Designing a minibinder against a DUF2187 domain-containing protein

The surface that the binder covers on this DUF2187 domain-containing protein is made of several beta strands and one loop. It presents arginines and lysines, some polar side chains and a few hydrophobic ones. All structures and outcomes described here are predictions from a model, and none has been measured experimentally.

Target sequence: MKGWEINYNNNKVTVENRWFGERLYVNGELQDELIGVASRARLWGKLSTGEEIKVTLGGIFKIHCRIFIDQKLVSSD

Starting binder sequence: GERERAALYRRYLERARDEEAFEAFFAALRERLRDKGIEVENLRENGRRIREIAEEDLDHAVDTLFDSLDFYEGEEREILRRAFDSVAAEFVAQ

Predicted complex (target, then binder):
């Protein structure tokens, strides 16, 4: 299980990659969830102020997490 | 296909490390899209972050570039993708 977390405009954005799925939280509230085993995932959500969140998870040798807010890349690992 | 685009994007990213070349690329892209009304400022800003990623992990940077282009929808996505690829092909050939 792996997780990523950032703070953006007083919002806590949390991404989890679990055995049976992926989850996106904003301030502890679940925004999106994918169930199943996948090497790639896309999750969508919103900040408390309404900005759109897109998260992509994937990679060949390592799973990378990319967080876009209002189409801008704000975090990559 | 995606394999050919990934190879093109690797070459683009290698050349785009130079700031002057990076800015020239986006100037050319804007010009190619002038009469389409498609804004690329977010793509350019993402491109700066993507260049930083490419310094350590080129495959991750290429994947991030694919993701950045995927924000556009429908006809705009196709127009942007074709313009981006066309300018990138010219860019890497020089």
């Amino acid at each position: 299980m792996k997780g990523w977390e950032i703070n953006y405009n007083n919002n806590k954005v949390t991404v989890e990659n679990r055995w049976f799925g992926e989850r996106l939280y904003v301030n502890g509230e679940l925004q999106d969830e994918l169930i199943g085993v996948a090497s790639r995932a896309r999750l969508w959500g919103k900040l408390s102020t309404g900005e759109e969140i897109k998260v992509t998870l994937g990679g060949i040798f390592k799973i990378h997490c990319r967080i876009f807010i209002d189409q801008k890349l704000v975090s990559s690992d | 296909g995606e394999r050919e685009r990934a190879a093109l994007y690797r070459r683009y990213l290698e050349r785009a490390r130079d700031e002057e070349a990076f800015e020239a690329f986006f100037a050319a892209l804007r010009e190619r899209l002038r009469d389409k009304g498609i804004e690329v400022e977010n793509l350019r800003e993402n491109g700066r972050r993507i260049r930083e990623i490419a310094e350590e992990d080129l495959d991750h940077a290429v994947d991030t570039l694919f993701d950045s282009l995927d924000f556009y929808e429908g006809e705009e996505r196709e127009i942007l993708r074709r313009a981006f690829d066309s300018v990138a092909a010219e860019f890497v050939a020089q």

The binder is a helical protein of 94 residues. Its third helix lies along the target's Gln71 to Ser76, while its fourth helix and the next loop face the target's Arg42, Lys54, Thr56, His64, Arg66 and Phe68. Each step makes one or more substitutions in the parent, the best design so far, and is judged against it.

Step 1, H60N, leaves predicted affinity about the same. In helix 4, His60 packs against the target's His64 and Arg66 and hydrogen bonds to the latter. The smaller Asn60 gives up packing on that arginine but hydrogen bonds to both residues, apparently an even trade. The starting design remains the parent.

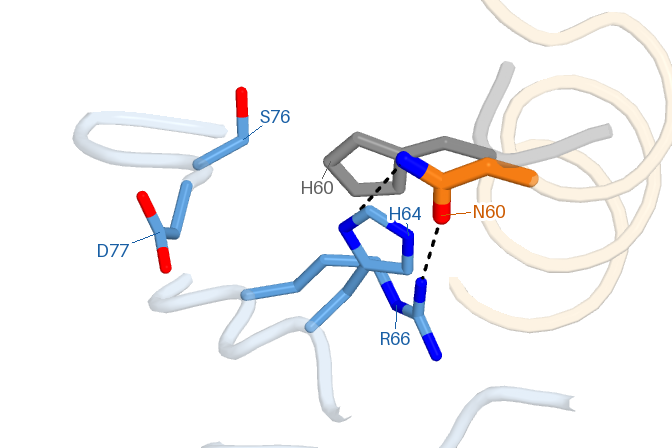
H60N near the target's His64 and Arg66, with the old side chain gray, the new one orange and target residues blue. Here and below, any dashes link polar atoms that lie close in one sampled model; the text goes by what most predictions agree on, which may be fewer bonds.

Step 2, R49K, also makes little difference to predicted binding. Arg49, in helix 3, rests on the target's Leu73 and Val74 and hydrogen bonds to the backbone of both. Lysine, shorter and with a single amino group, reaches only the leucine. Other contacts come and go, perhaps offsetting the loss, and the substitution is not kept.

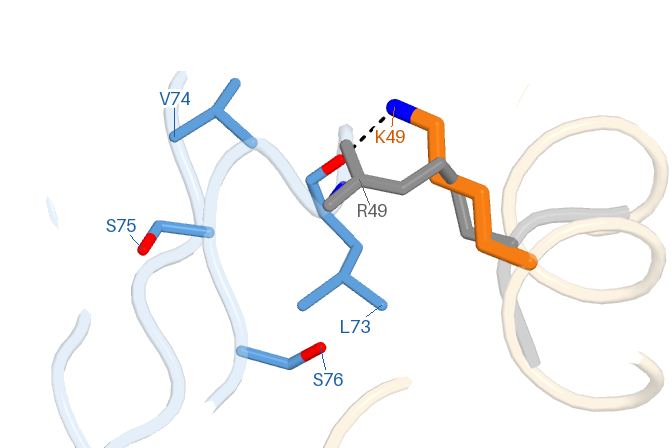
R49K beside the target's Leu73 and Val74.

In step 3, H60S gives a poorer predicted binder. The variant has no reliable docked pose, so its contacts cannot be read. Serine may be too short to reach the target's His64 and Arg66 as histidine and asparagine do.

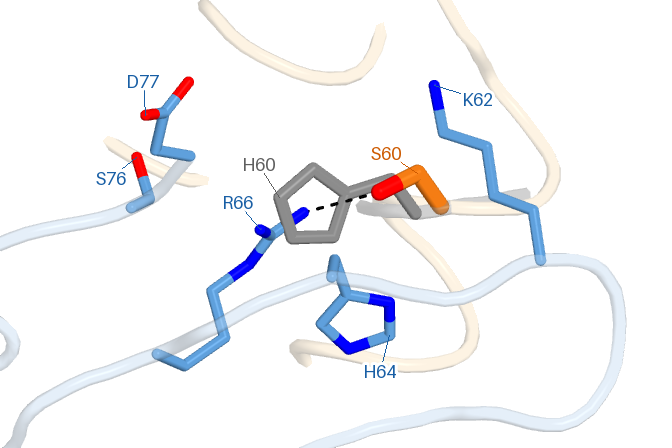
H60S with the target's His64 and Arg66.

Step 4 combines N42V, R49K and H60N, and is expected to enhance affinity. In helix 3, Asn42 touches the target's Lys72, whereas the nonpolar Val42 lies against both that lysine and Gln71. Binder Lys49 only packs on target Leu73, and Asn60 again hydrogen bonds to target His64 and Arg66. Since R49K and H60N were each neutral alone, the gain could come from the valine or from the combination. All three pass into the new parent.

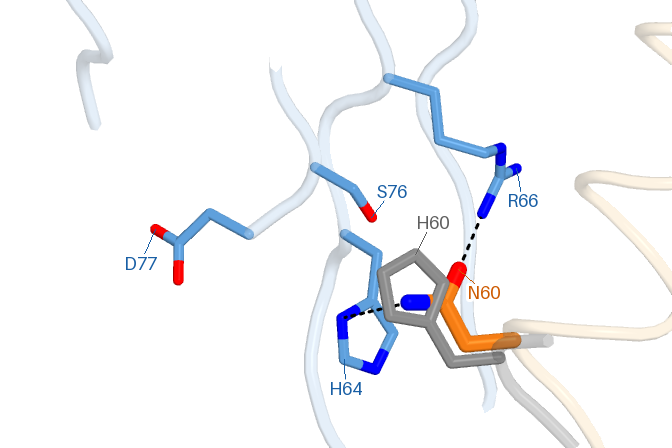
H60N with the target's His64, Arg66 and Ser76.

With F71R, in step 5, expected affinity hardly moves. Arg71, in the loop after helix 4, still packs on the target's Lys54, Phe68 and Gln71, although it brings positive charge close to that lysine. Its long hydrocarbon stem can probably stand in for much of the ring. The parent keeps phenylalanine.

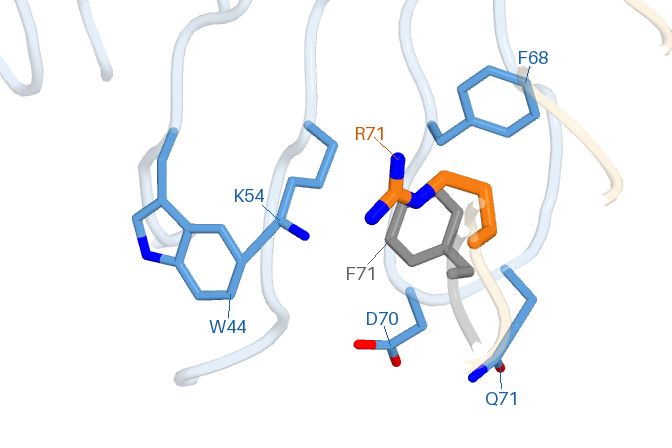
F71R among the target's Lys54, Phe68 and Gln71.

Step 6, N60D, is expected to reduce affinity. Asp60 keeps the contacts with target His64 and turns the hydrogen bond with target Arg66 into a salt bridge, which looks attractive. However, the binder's Ile53, Asp57 and Thr64 lose contacts with the target's Ser76, His64 and Leu73, respectively. A new charge pair may not repay the cost of shedding water and disturbing its neighbors.

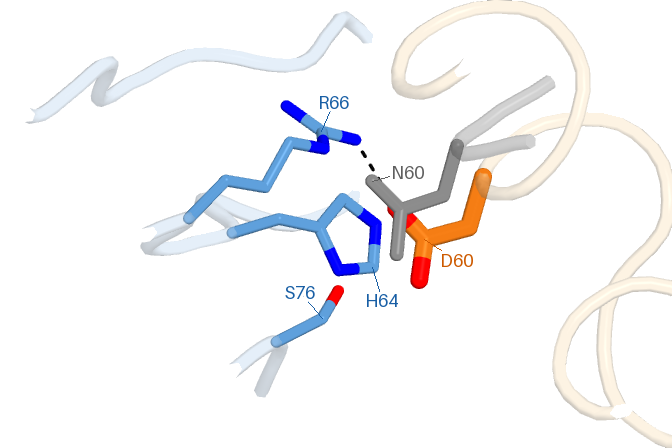
N60D with the target's His64 and Arg66.

R44Y, in step 7, yields a far better predicted binder. Neither arginine nor tyrosine at this helix 3 position makes a lasting contact with the target, and binder Asn60 even loses its hydrogen bond to target His64. The contacts do not explain the gain. This variant becomes the parent.

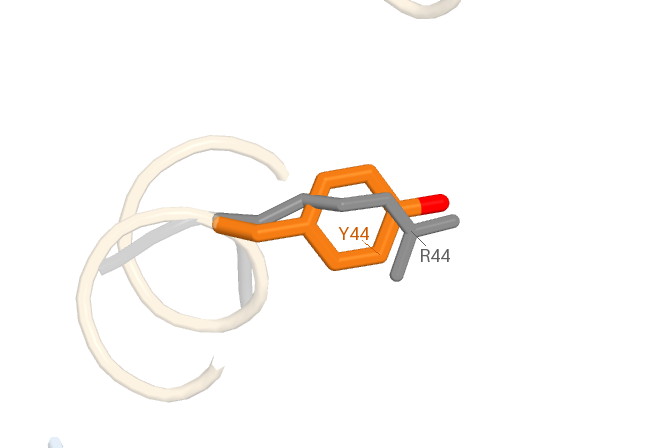
R44Y, with no target residue near enough to be drawn.

Step 8 brings I53F, N60K, D67N and S68D, which together are expected to reduce affinity sharply. No dependable pose emerges. In the parent, Asp67 of helix 4 forms a salt bridge with target Arg66, a hydrogen bond with target Thr56 and a backbone hydrogen bond with target Lys54. Removing its charge while placing Lys60 near the same arginine is plausibly unfavorable, but the four effects cannot be separated.

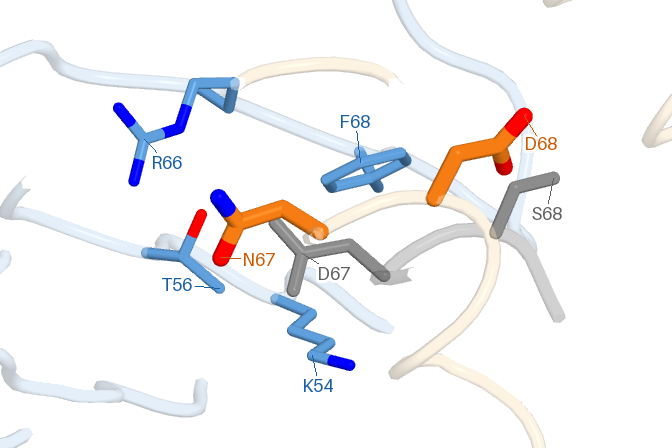
D67N and S68D with the target's Lys54, Thr56, Arg66 and Phe68.

In step 9, E39D, R48L and V87L leave predicted binding much as it was. They lie in a loop, helix 3 and helix 5, and none steadily touches the target before or after. Binder Asp70 loses a salt bridge to target Lys54 at no evident cost. The parent stands.

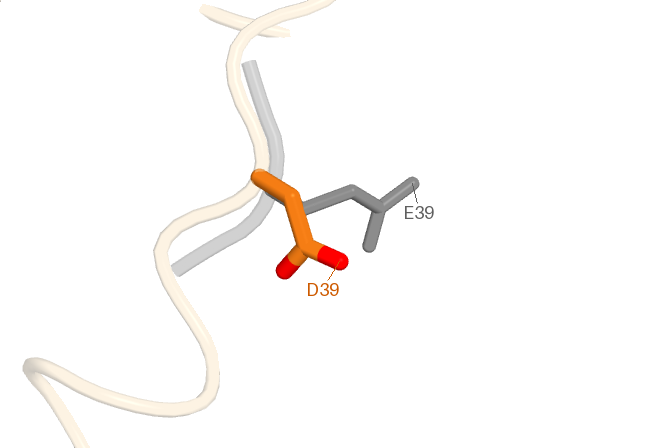
E39D, with no target residue close enough to show.

Step 10 tests E39D alone, and predicted affinity is again essentially unchanged. The loop residue keeps its charge and stays clear of the target, so shortening it has little to alter. It is not retained.

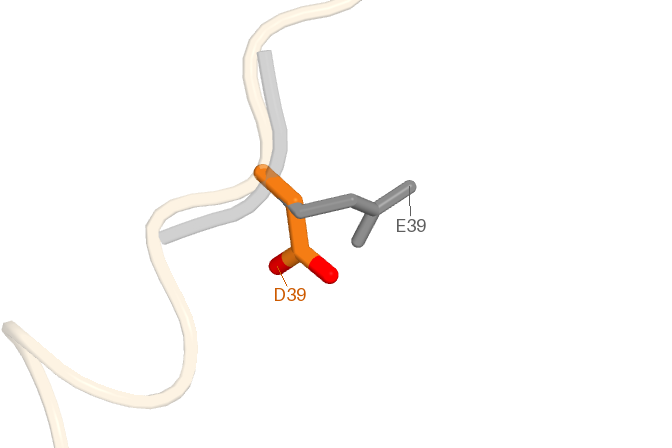
E39D, with no target residue within drawing range.

N46H, K49Y and S68T, in step 11, make a much poorer predicted binder. The model cannot place it with confidence. In the parent, Asn46 of helix 3 hydrogen bonds to the backbone of target Gln71 and Leu73, and Lys49 to that of the leucine. An amide is well suited to pairing with exposed strand backbone, and two bulky rings may spoil that fit.

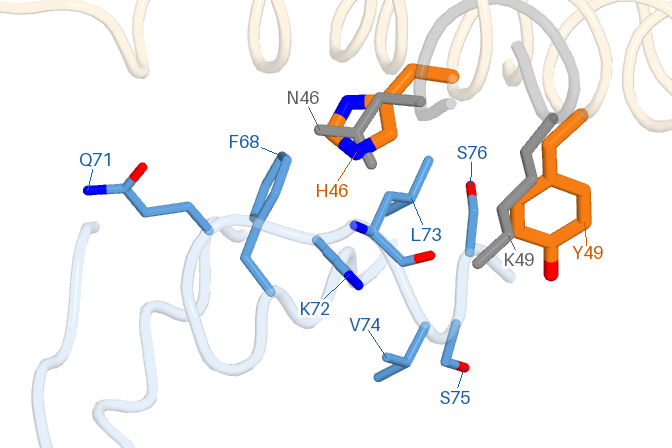
N46H and K49Y along the target's Gln71 to Ser76.

Step 12 introduces N46M, D67A, S68F and F71I, and predicted affinity falls steeply. Binder Met46 packs on the target's Phe68, Lys72 and Leu73 but cannot make the asparagine's hydrogen bonds, and Ala67 loses all the aspartate's polar contacts. The new residues at binder positions 68 and 71 both pack on target Phe68, and the pose shifts. Added hydrophobic contact seems not to replace the polar links.

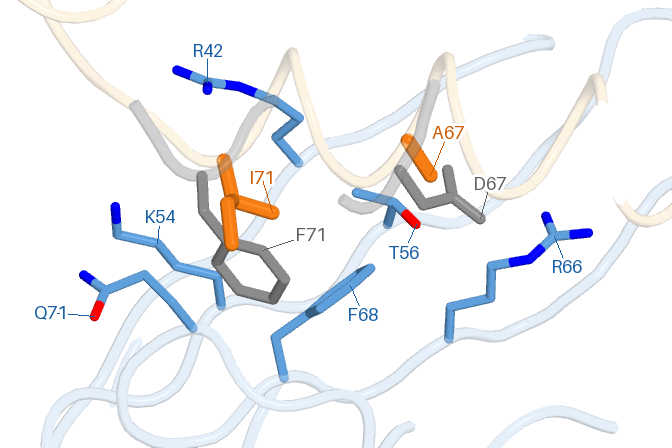
F71I and D67A near the target's Lys54, Arg66 and Phe68, with the old binder laid onto the new pose.

In step 13, V42F, N60A, D63T and D67P are expected to reduce affinity greatly. There is no trustworthy pose to inspect. The set removes three polar side chains from helix 4, including Asp63 and Asp67, which pair with the target's Arg40 and Arg66. Proline also lacks the backbone NH that a helix needs, so several causes are possible.

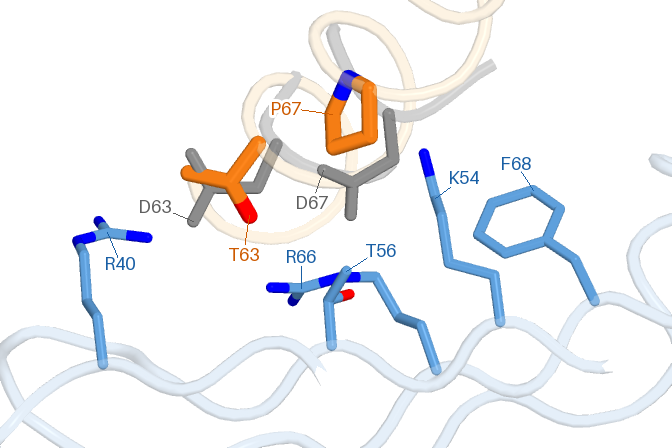
D67P and D63T near the target's Arg40, Thr56 and Arg66, with the variant laid onto the parent's pose.

Step 14, with T64I, S68N and D70N, gives a far poorer predicted binder. Binder Ile64 keeps threonine's packing on target Arg66 but not on Leu73, and Asn68, like serine, only grazes target Phe68. In the binder's loop, neutral Asn70 gives up the salt bridges to target Arg42 and Lys54. Binder Asp67 also loses its bridge to target Arg66, though Asp63 gains one. Weaker charge pairing is a likely contributor.

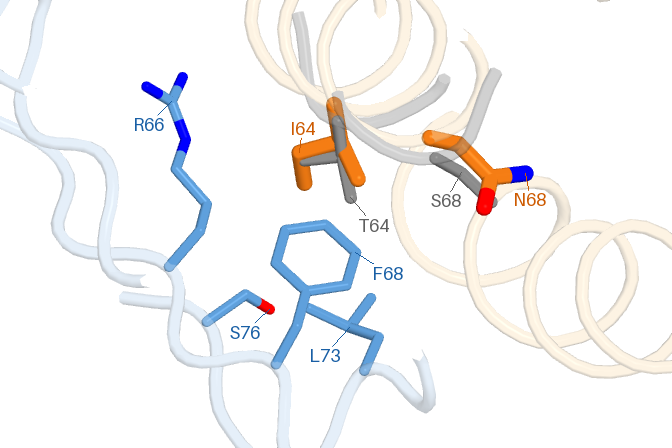
T64I and S68N with the target's Arg66, Phe68 and Leu73.

Step 15 makes R3E, Y44R, S68A and R81L, with no appreciable change in expected affinity. Binder Ala68 brushes target Phe68 as serine does, and the other three stay out of steady contact. Undoing R44Y costs nothing overall here, so either its companions compensate or the tyrosine matters less than step 7 suggested. The parent is unchanged.

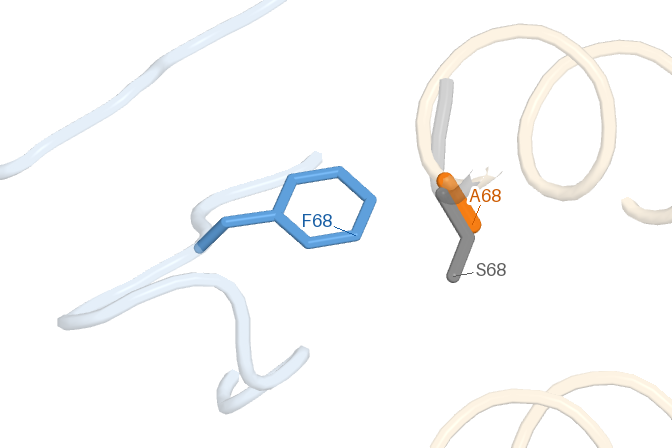
S68A beside the target's Phe68.

In step 16, N46I, D63L, S68N and F71S are expected to reduce affinity by a wide margin. Ile46 still packs on target Lys72 and Leu73 but makes no hydrogen bonds to the strand. Leu63 forfeits the salt bridge to target Arg40, and little Ser71 touches only target Gln71, leaving Lys54 and Phe68. Binder Asn68 does pack on that phenylalanine, apparently too little to compensate.

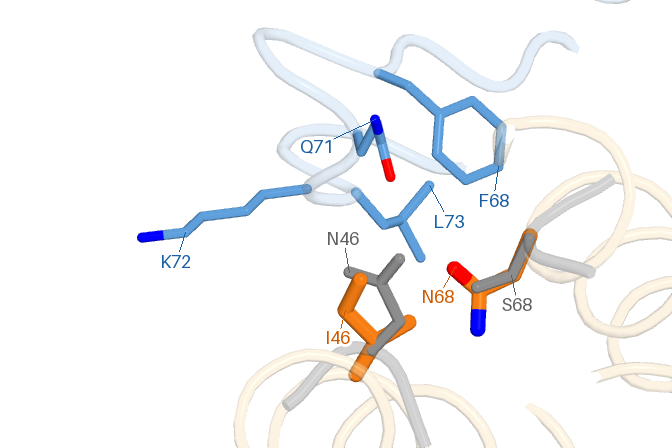
N46I and S68N with the target's Phe68, Gln71, Lys72 and Leu73.

V42N, I53L, E56D and F91I, in step 17, produce a predicted binder on a par with the parent. Asn42 packs on target Lys72 where valine touched Gln71, and Leu53 rests on target Ser76 just as isoleucine does. The other two make no sustained contact. Valine thus seems dispensable in this setting, though the parent is retained.

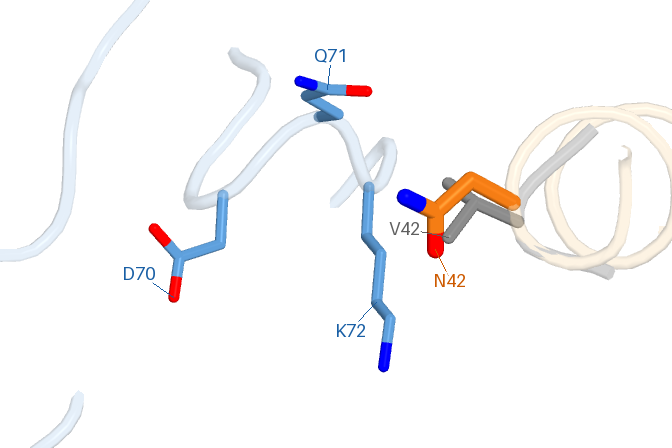
V42N near the target's Gln71 and Lys72.

Step 18 applies R11E, N46V, N60S and F71Y, and the result is a much poorer predicted binder. Its pose is too uncertain to interpret. Valine at binder position 46 cannot hydrogen bond to the target strand through its side chain, and serine at 60 was unfavorable alone. The outcome therefore says little about the other two substitutions.

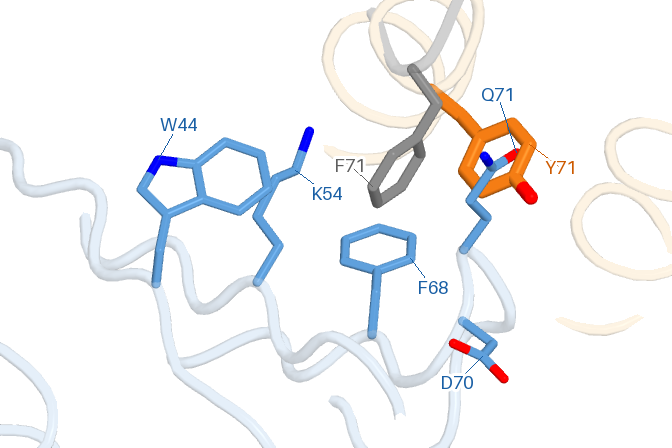
F71Y near the target's Lys54, Phe68 and Gln71, with the variant laid onto the parent's pose.

In step 19, R3E, K36P, R48L and R81L are expected to enhance affinity. None steadily contacts the target, yet binder Asn60 and Thr64 gain hydrogen bonds to target His64 and Arg66, respectively, and Ser68 settles against target Phe68. Contacts with target Ser76 and a salt bridge to target Lys54 are lost. Removing four positive charges may suit this basic surface, or proline may stiffen its loop, but no single substitution can be credited. All four are kept.

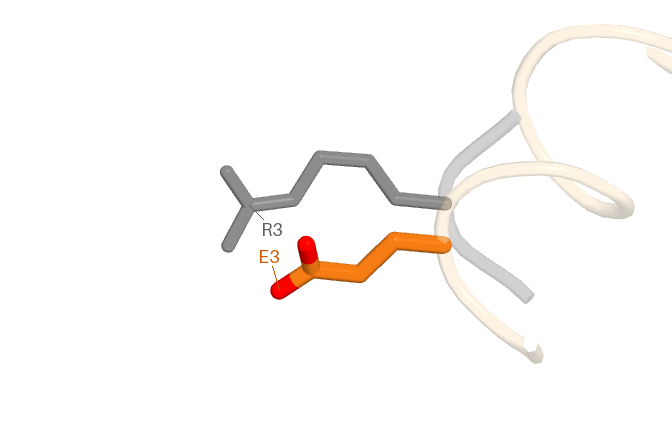
R3E, with no target residue near enough to appear.

The best design overall is this one, carrying R3E, K36P, N42V, R44Y, R48L, R49K, H60N and R81L. It is a far better predicted binder than the start, and its interface is modelled with confidence.

Final binder sequence: GEEERAALYRRYLERARDEEAFEAFFAALRERLRDPGIEVEVLYENGLKIREIAEEDLDNAVDTLFDSLDFYEGEEREILLRAFDSVAAEFVAQ

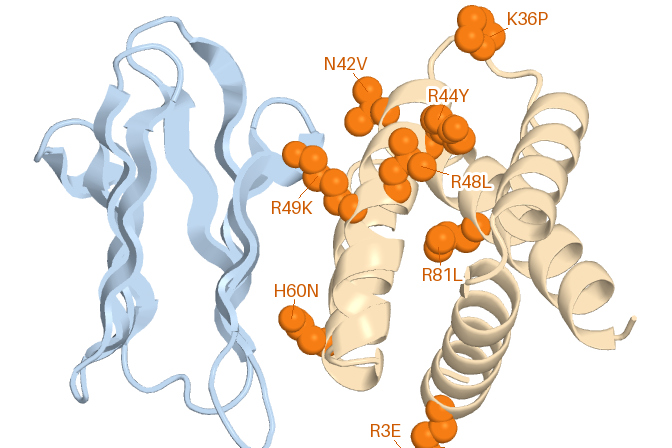
The whole final complex, with the target pale blue, the binder pale orange and side chains that differ from the start as orange spheres.

The predictions favor a binder that meets this target's backbone with hydrogen bonds and its basic side chains with well-placed acids. In helix 3, they favor Asn46 against the backbone of target Gln71 and Leu73, supported by lysine or arginine at 49. In helix 4 and the following loop, they favor Asp63 and Asp67 facing target Arg66, Thr64 beside it, and Asp70 facing target Arg42. Binder position 60 suits asparagine or histidine, and position 71 a large side chain able to cover target Lys54 and Phe68. Positions 42 and 53 look more tolerant, and changes outside the interface can help for less certain reasons.

The predictions argue against serine or aspartate at binder position 60. They also discourage replacing Asn46 or removing the interface aspartates, although that evidence comes only from combined substitutions.